Engineer: The target is a VOC domain-containing protein from Nostoc, or possibly one domain of it: MVQTQTINRLKELQKVTDIRHINLIVRDIEVTWEFYQRVLGLVYKYHMTETKIVAAFNDYEFFLEEVRDWPGENPNFHIGLRTTPDKVYEWAEHLASLEVPLVCGNNPVAEVYALPNTGRVALYFRDPDGTMIEIYSPE

The starting binder is a nanobody of 116 residues: QVQLVESGGGLVQPRGSLRLSCAASGFLVEIALMSWYRQAPGKEREMVSTISGGEDITNYSDSVKGRFTISRDNAKNTVYLHMNSLKPEDTAVYYCNAYTLKEKPWGQGTQVTVSS

Predicted starting complex, target first:
Amino acid sequence: MVQTQTINRLKELQKVTDIRHINLIVRDIEVTWEFYQRVLGLVYKYHMTETKIVAAFNDYEFFLEEVRDWPGENPNFHIGLRTTPDKVYEWAEHLASLEVPLVCGNNPVAEVYALPNTGRVALYFRDPDGTMIEIYSPE
Amino acid sequence: QVQLVESGGGLVQPRGSLRLSCAASGFLVEIALMSWYRQAPGKEREMVSTISGGEDITNYSDSVKGRFTISRDNAKNTVYLHMNSLKPEDTAVYYCNAYTLKEKPWGQGTQVTVSS
């Protein structure tokens, strides 16, 4: 009874609550902005502070925040961009044209990798601070 | 041709009020971080107030909280500093500053003098 009511309240809250941004800590905001504008087509929106800008990928916002004392990369962190199998290959061609190398990530090789018999396709690359980006299709 | 032009400075009596204006050209104030700074004789330039792009989040130094208000008029591409309850220690040259992707311009400044 009480657990069921709590689960129902959470579902109602979820219906009116979204994940709308991520805050990336970067070493050089100008370098990272140029990378994301060129590579992912991020659109500049505004400066929040002297060292923090807001940019958008469609309706999702990337906050780029420059810090003086860089804490180091988190090797297990990545951002997943969900798309279709054909579009993963189109993204790979785009990245190649910009000389952005792929990395392994969770793939066995540093290439576009198609998991056998599932339809899942994924690629991985890194931004200037080592933040890993995955572009993938679901199964 | 990014430019900031301050105006509205002058001589005012203690407890008086004054409104400074910062007119921008070459970029939209609505997307920039806009700031007021001041520099009194013999002192370092200090932040007075800021207003963020987008959401109009404001910040104030402790010395002016409750007395000064920053605002933005996007239609006029202008930022204001409304100064109330002025004190002699508010005497300084006031500068407008912006942070944009391209440039970080400063205005030439406007003198505010609070007489005793």

Where do they meet?

Analyst: Mainly along the target strand from Y44 to T49, plus E50 in the following loop and W33 in a helix. Binder I31 in CDR1 and G53 in CDR2 both form backbone-to-backbone hydrogen bonds with target H47, while binder Y37 in the framework and Y99 in CDR3 hydrogen-bond to target E50. Numbering is sequential along each chain, not by an antibody scheme. Every structure and outcome here is computed, so treat each as a plausible estimate rather than a measurement.

Engineer: The starting design is our parent sequence. What happens with G53T, G54I and Y99L together?

Analyst: Binder G53 has that backbone bond to target H47, G54 grazes target Y46, and Y99 both bonds to and rests against target E50. The combination is predicted to destabilize the complex. No reliable pose emerges, and the three effects cannot be separated.

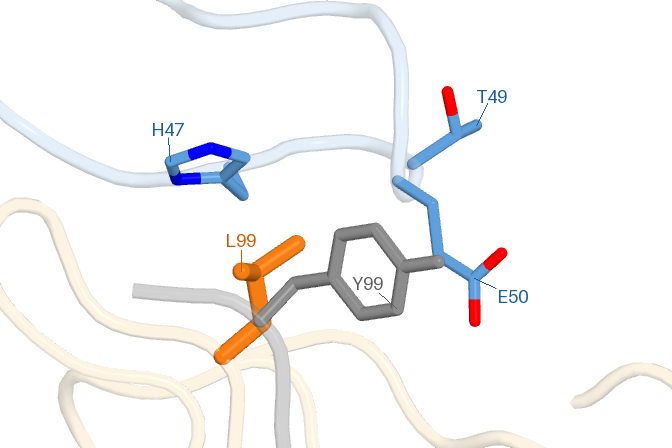
Y99L near target H47, T49 and E50, with the old side chain gray, the new one orange and target residues blue. Only one of the repeated predictions is pictured each time, with dashes for its possible hydrogen bonds; the text counts only contacts that most of the models share.

Engineer: And Y99L with A32S and L101G?

Analyst: Binder A32 only brushes target H47, whereas L101 in CDR3 lies against target W33, Y44 and H47. This variant is expected to be a weaker binder, and its placement is uncertain. Stripping a leucine from an aromatic patch could be costly, though the other replacements may contribute.

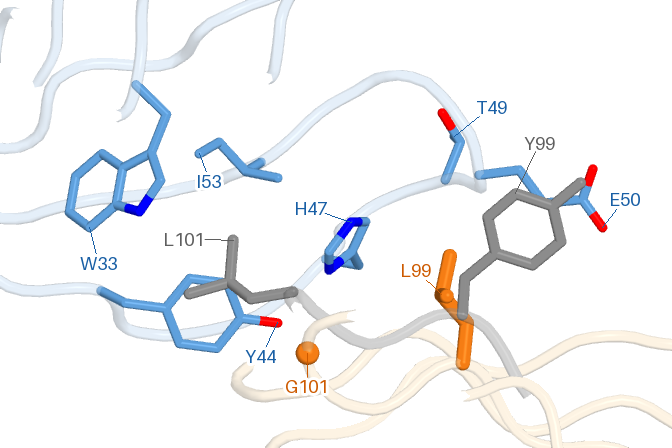
L101G and Y99L with target W33, Y44, H47 and E50.

Engineer: What about Y99S alone, replacing the tyrosine that meets target E50?

Analyst: Predicted stability is about the same, and the parent sequence stays. The serine only skims target H47 and E50, which suggests that the ring and its hydrogen bond add little overall. A bond to an exposed carboxylate often gains little over bonding to water.

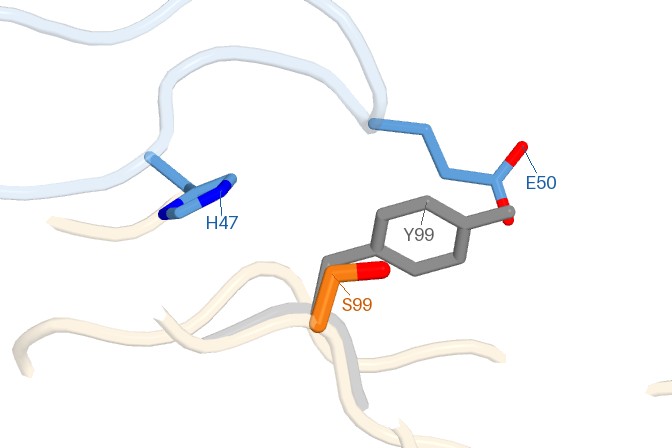
Y99S beside target H47 and E50.

Engineer: How does G54L fare, at the glycine that grazes target Y46?

Analyst: It is predicted to destabilize the complex, leaving no dependable pose to inspect. Glycine allows backbone angles that other residues resist, so CDR2 may need that freedom here, or may lack room for leucine.

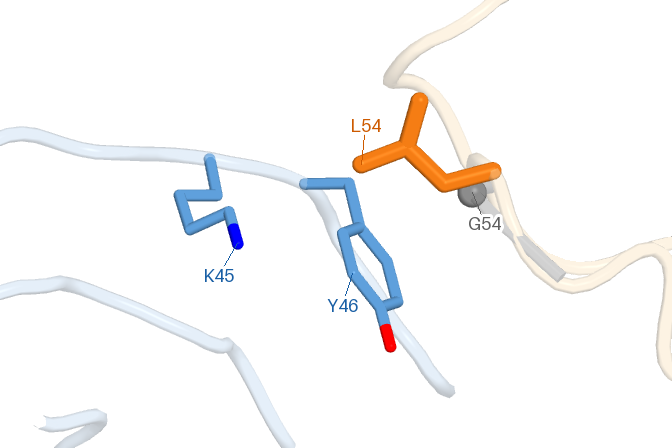
G54L beside target K45 and Y46.

Engineer: Suppose a trial combines G53L, T100H and L101G.

Analyst: In the parent sequence, G53 bonds to target H47, T100 lightly touches it, and L101 covers the aromatic patch. A weaker binder is expected. The nanobody cannot be placed with confidence, and the cause could lie in CDR2, CDR3 or both.

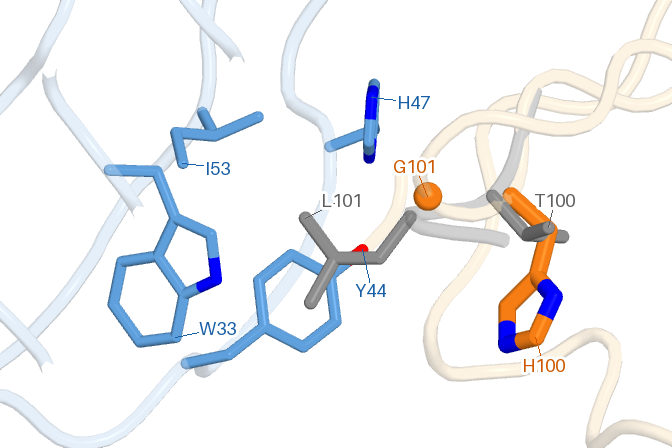
L101G and T100H overlaid on the parent's pose, with target W33, Y44, H47 and I53.

Engineer: What does G53L do by itself, at the backbone contact with target H47?

Analyst: That replacement is enough to destabilize the predicted complex, again without a clear pose. Leucine has the same backbone bonding groups as glycine, so I infer that its side chain obstructs the close approach or changes the loop's shape.

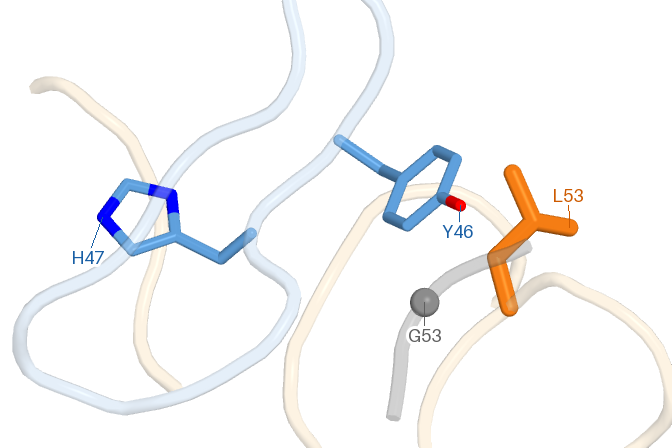
G53L beside target Y46 and H47.

Engineer: Take L33Y, G53Q and T100Y together.

Analyst: Binder L33 in CDR1 rests on target T49 and E50, while G53 and T100 meet target H47. This trial is expected to give a weaker binder, with no trustworthy geometry. Losing G53 is a reasonable suspect given G53L, so we learn little about either tyrosine.

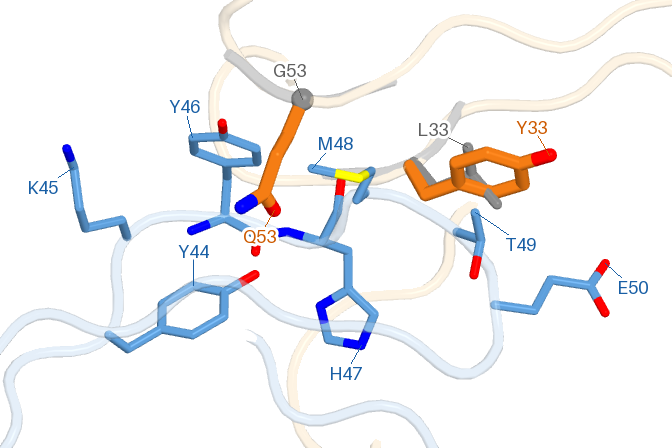
L33Y and G53Q overlaid on the parent's pose, along target Y44 through E50.

Engineer: And G54V, Y99K and L101S?

Analyst: The old residues touch target Y46, E50 and the aromatic patch, respectively. Together the replacements are predicted to destabilize the complex, so the parent sequence is still the starting design. Lysine could in principle pair with target E50, but there is no reliable pose to support that or to assign blame.

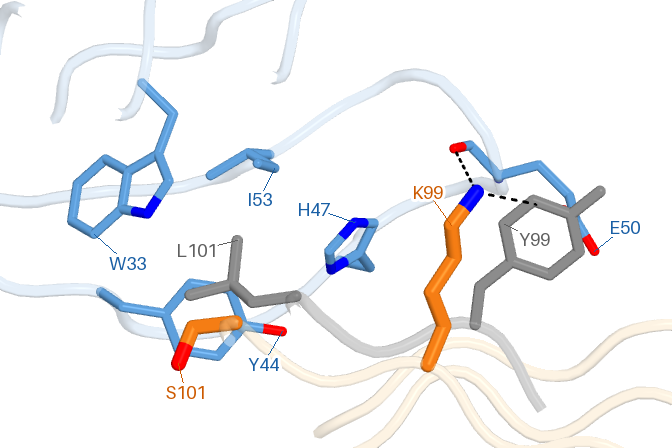
L101S and Y99K with target W33, Y44, H47 and E50.

Engineer: What about I31Q in CDR1?

Analyst: Binder I31 lies against target Y44 and Y46, and its backbone hydrogen-bonds to target Y44 and H47. Glutamine is predicted to stabilize the complex, and this variant becomes the parent sequence. Q31 keeps those contacts and adds a hydrogen bond to the backbone of target K45, although binder L101 loses touch with target H47. Glutamine probably suits the spot because its methylene groups can pack against the tyrosines while its amide reaches the strand.

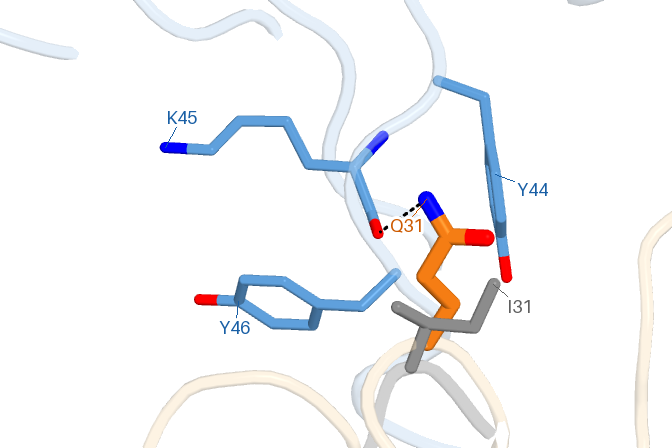
I31Q with target Y44, K45 and Y46.

Engineer: From that parent sequence, what does L101S do? The leucine now touches target W33 and Y44.

Analyst: The expected result is a weaker binder. Serine retains contact with target Y44 but loses W33, and binder Q31 loses its bond to target K45. A salt bridge appears between binder K104 and target E30, apparently without making up the difference. The aromatic patch seems to favor a larger, nonpolar partner over serine.

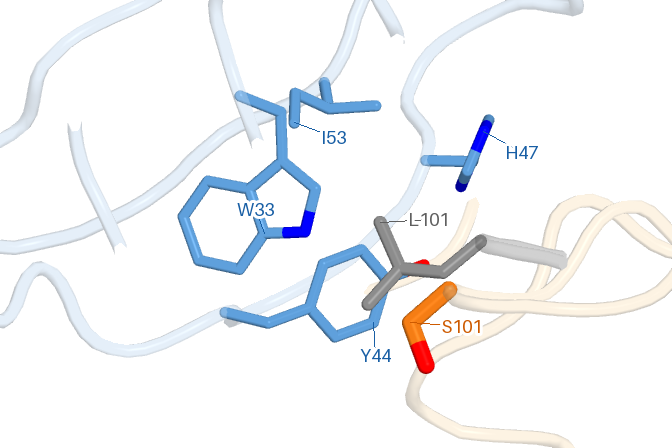
L101S with target W33, Y44, H47 and I53.

Engineer: How about L101W, along with S52V and G54V?

Analyst: Binder S52 sits against target M48, G54 brushes target Y46, and L101 meets target W33 and Y44. This set is predicted to destabilize the complex severely, and no credible pose remains. Crowding in CDR2 or an oversized tryptophan could be responsible, but the trial isolates neither.

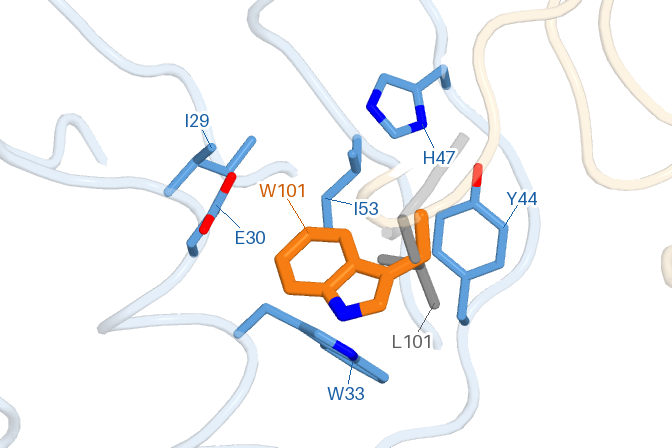
L101W among target I29, E30, W33, Y44, H47 and I53.

Engineer: Q31 touches target Y44 and Y46 and bonds to the K45 backbone. What happens with Q31N?

Analyst: Asparagine is expected to make a weaker binder. Its backbone bonds and the contact with target Y46 survive, but the K45 bond and the packing against Y44 disappear. With one methylene fewer, the amide probably falls short.

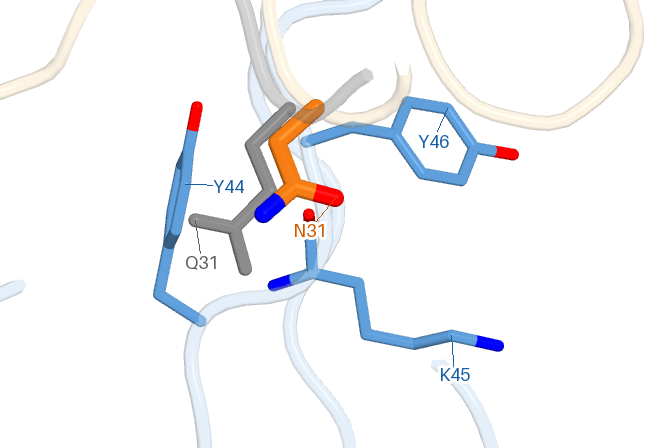
Q31N with target Y44, K45 and Y46.

Engineer: And L33F, where the binder's leucine rests on target T49 and E50?

Analyst: A stronger binder is expected, so L33F joins I31Q in the parent sequence. Phenylalanine keeps both contacts and also reaches target M48. Its broad ring likely covers more of the strand, and methionine is a good partner for aromatic rings. Binder Y37 loses its hydrogen bond to target E50, apparently an affordable cost.

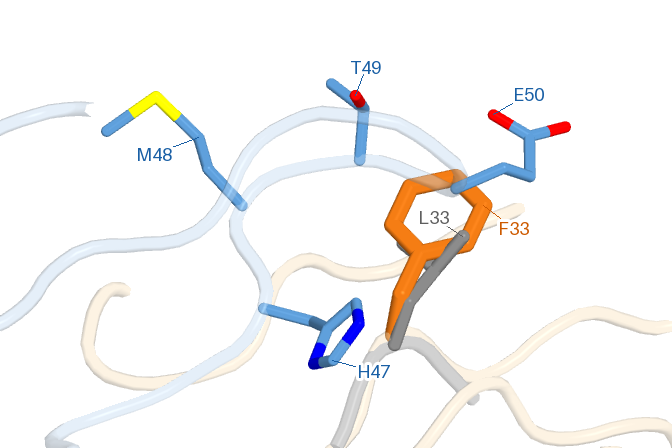
L33F with target H47, M48, T49 and E50.

Engineer: Binder S52 also contacts target M48. What does S52Y do?

Analyst: It is expected to be a far weaker binder, with no dependable placement. My inference is that serine occupies a tight space where the CDR2 backbone approaches the strand, and a tyrosine ring cannot fit.

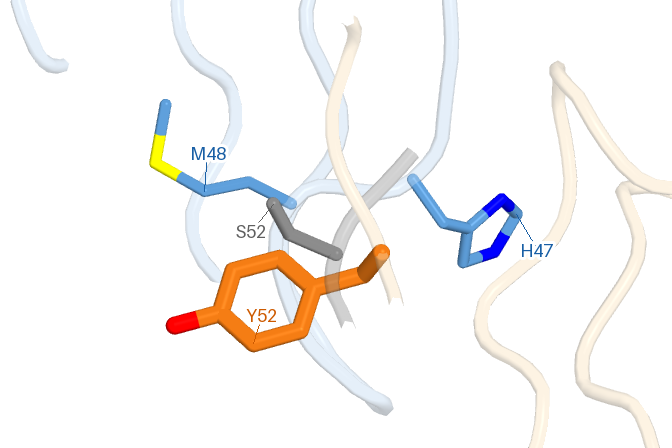
S52Y beside target H47 and M48.

Engineer: How does Y99H compare with the parent sequence?

Analyst: At this stage binder Y99 leans on target E50 without a steady hydrogen bond. Histidine leaves predicted stability essentially unchanged and is not carried forward. It keeps the packing and bonds to the backbone of target E50, while binder Y37 regains its bond to that residue. The added bonds bring no evident gain, which fits the tolerance seen with serine.

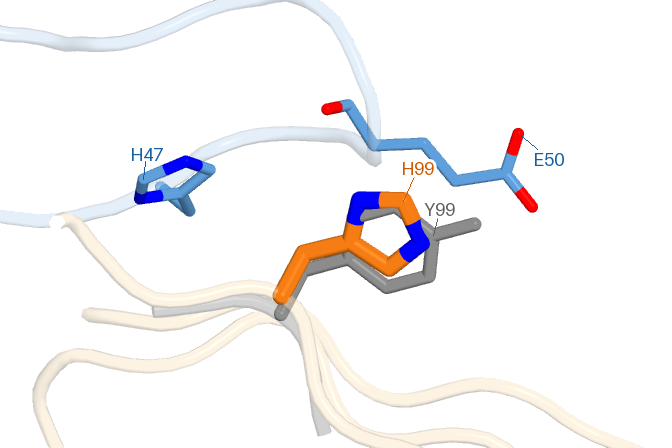
Y99H beside target H47 and E50.

Engineer: What about Q31N with F33 in place? The glutamine still contacts target Y44, K45, Y46 and H47.

Analyst: It is predicted to destabilize this complex too. Once more the bond to target K45 and the packing against Y44 are lost, so the apparent need for glutamine's reach holds with either residue at binder position 33.

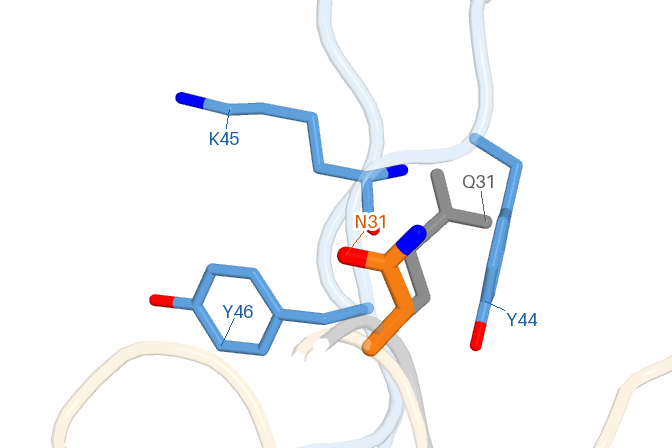
Q31N near target Y44, K45 and Y46.

Engineer: And Q31Y, replacing the same glutamine beside the two target tyrosines?

Analyst: That is expected to yield a weaker binder, and Q31 stays. Tyrosine keeps the backbone bonds and touches target Y46, but neither packs against Y44 nor bonds to K45. Length alone seems insufficient, perhaps because a rigid ring cannot follow the path of a flexible glutamine.

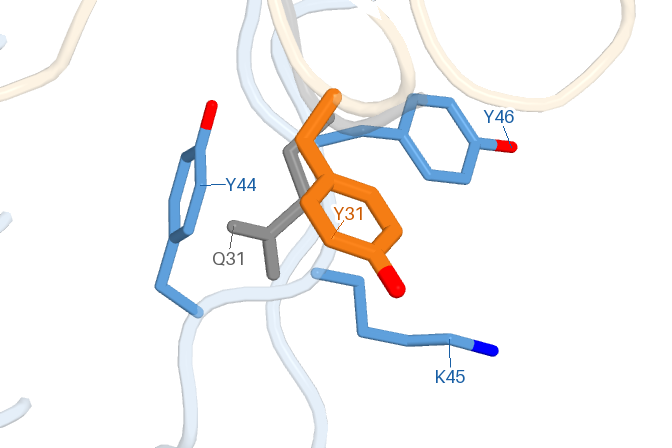
Q31Y with target Y44, K45 and Y46.

Engineer: What comes of E55P, D56G and E103D together?

Analyst: Binder E55 in CDR2 only grazes target Y46, and neither D56 nor E103 has a steady target contact. The combination is predicted to stabilize the complex, and all three are carried forward. P55 now packs against target Y46, while G56 and D103 still make no lasting contact. Proline often sits well on aromatic rings, and a neighboring glycine may ease the turn. Two negative charges also disappear, however, and no single replacement can be credited.

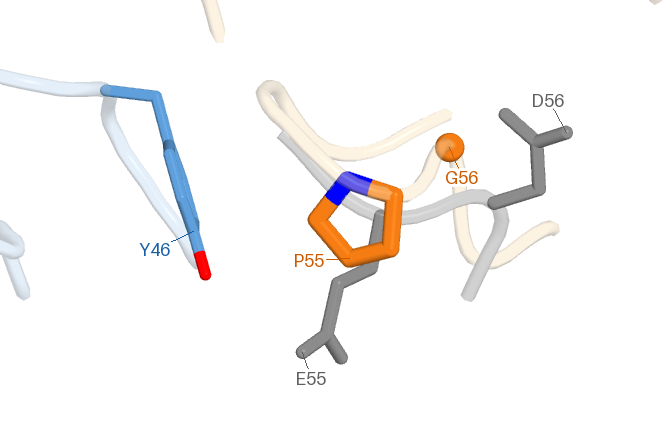
E55P and D56G with target Y46.

Engineer: Which design comes out best overall?

Analyst: The one carrying I31Q, L33F, E55P, D56G and E103D. It is expected to be a far stronger binder than the start, though confidence in its predicted interface is moderate.

Its sequence is: QVQLVESGGGLVQPRGSLRLSCAASGFLVEQAFMSWYRQAPGKEREMVSTISGGPGITNYSDSVKGRFTISRDNAKNTVYLHMNSLKPEDTAVYYCNAYTLKDKPWGQGTQVTVSS

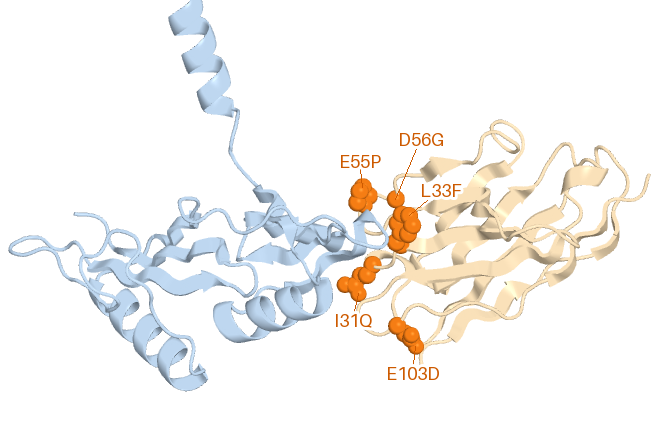
The whole final complex, with the target pale blue, the binder pale orange and side chains that differ from the start as orange spheres.

Engineer: So what does this target want from a binder?

Analyst: The predictions favor a close fit along the target's Y44 to T49 strand, with backbone bonds from binder positions 31 and 53 to target H47. At 31 they favor glutamine, which packs against target Y44 and Y46 and reaches the K45 backbone, over isoleucine, asparagine or tyrosine. They prefer phenylalanine at binder position 33, across target M48, T49 and E50, and leucine at 101, against target W33 and Y44. Proline at 55 adds packing on target Y46, but is supported only together with G56 and D103.

They disfavor bulk at binder S52, G53 and G54, where the small original residues fare best, and they disfavor shrinking L101 to serine. Binder position 99 accepts tyrosine, serine or histidine about equally, so extra hydrogen bonds around target E50 appear to matter less than the fit along the strand.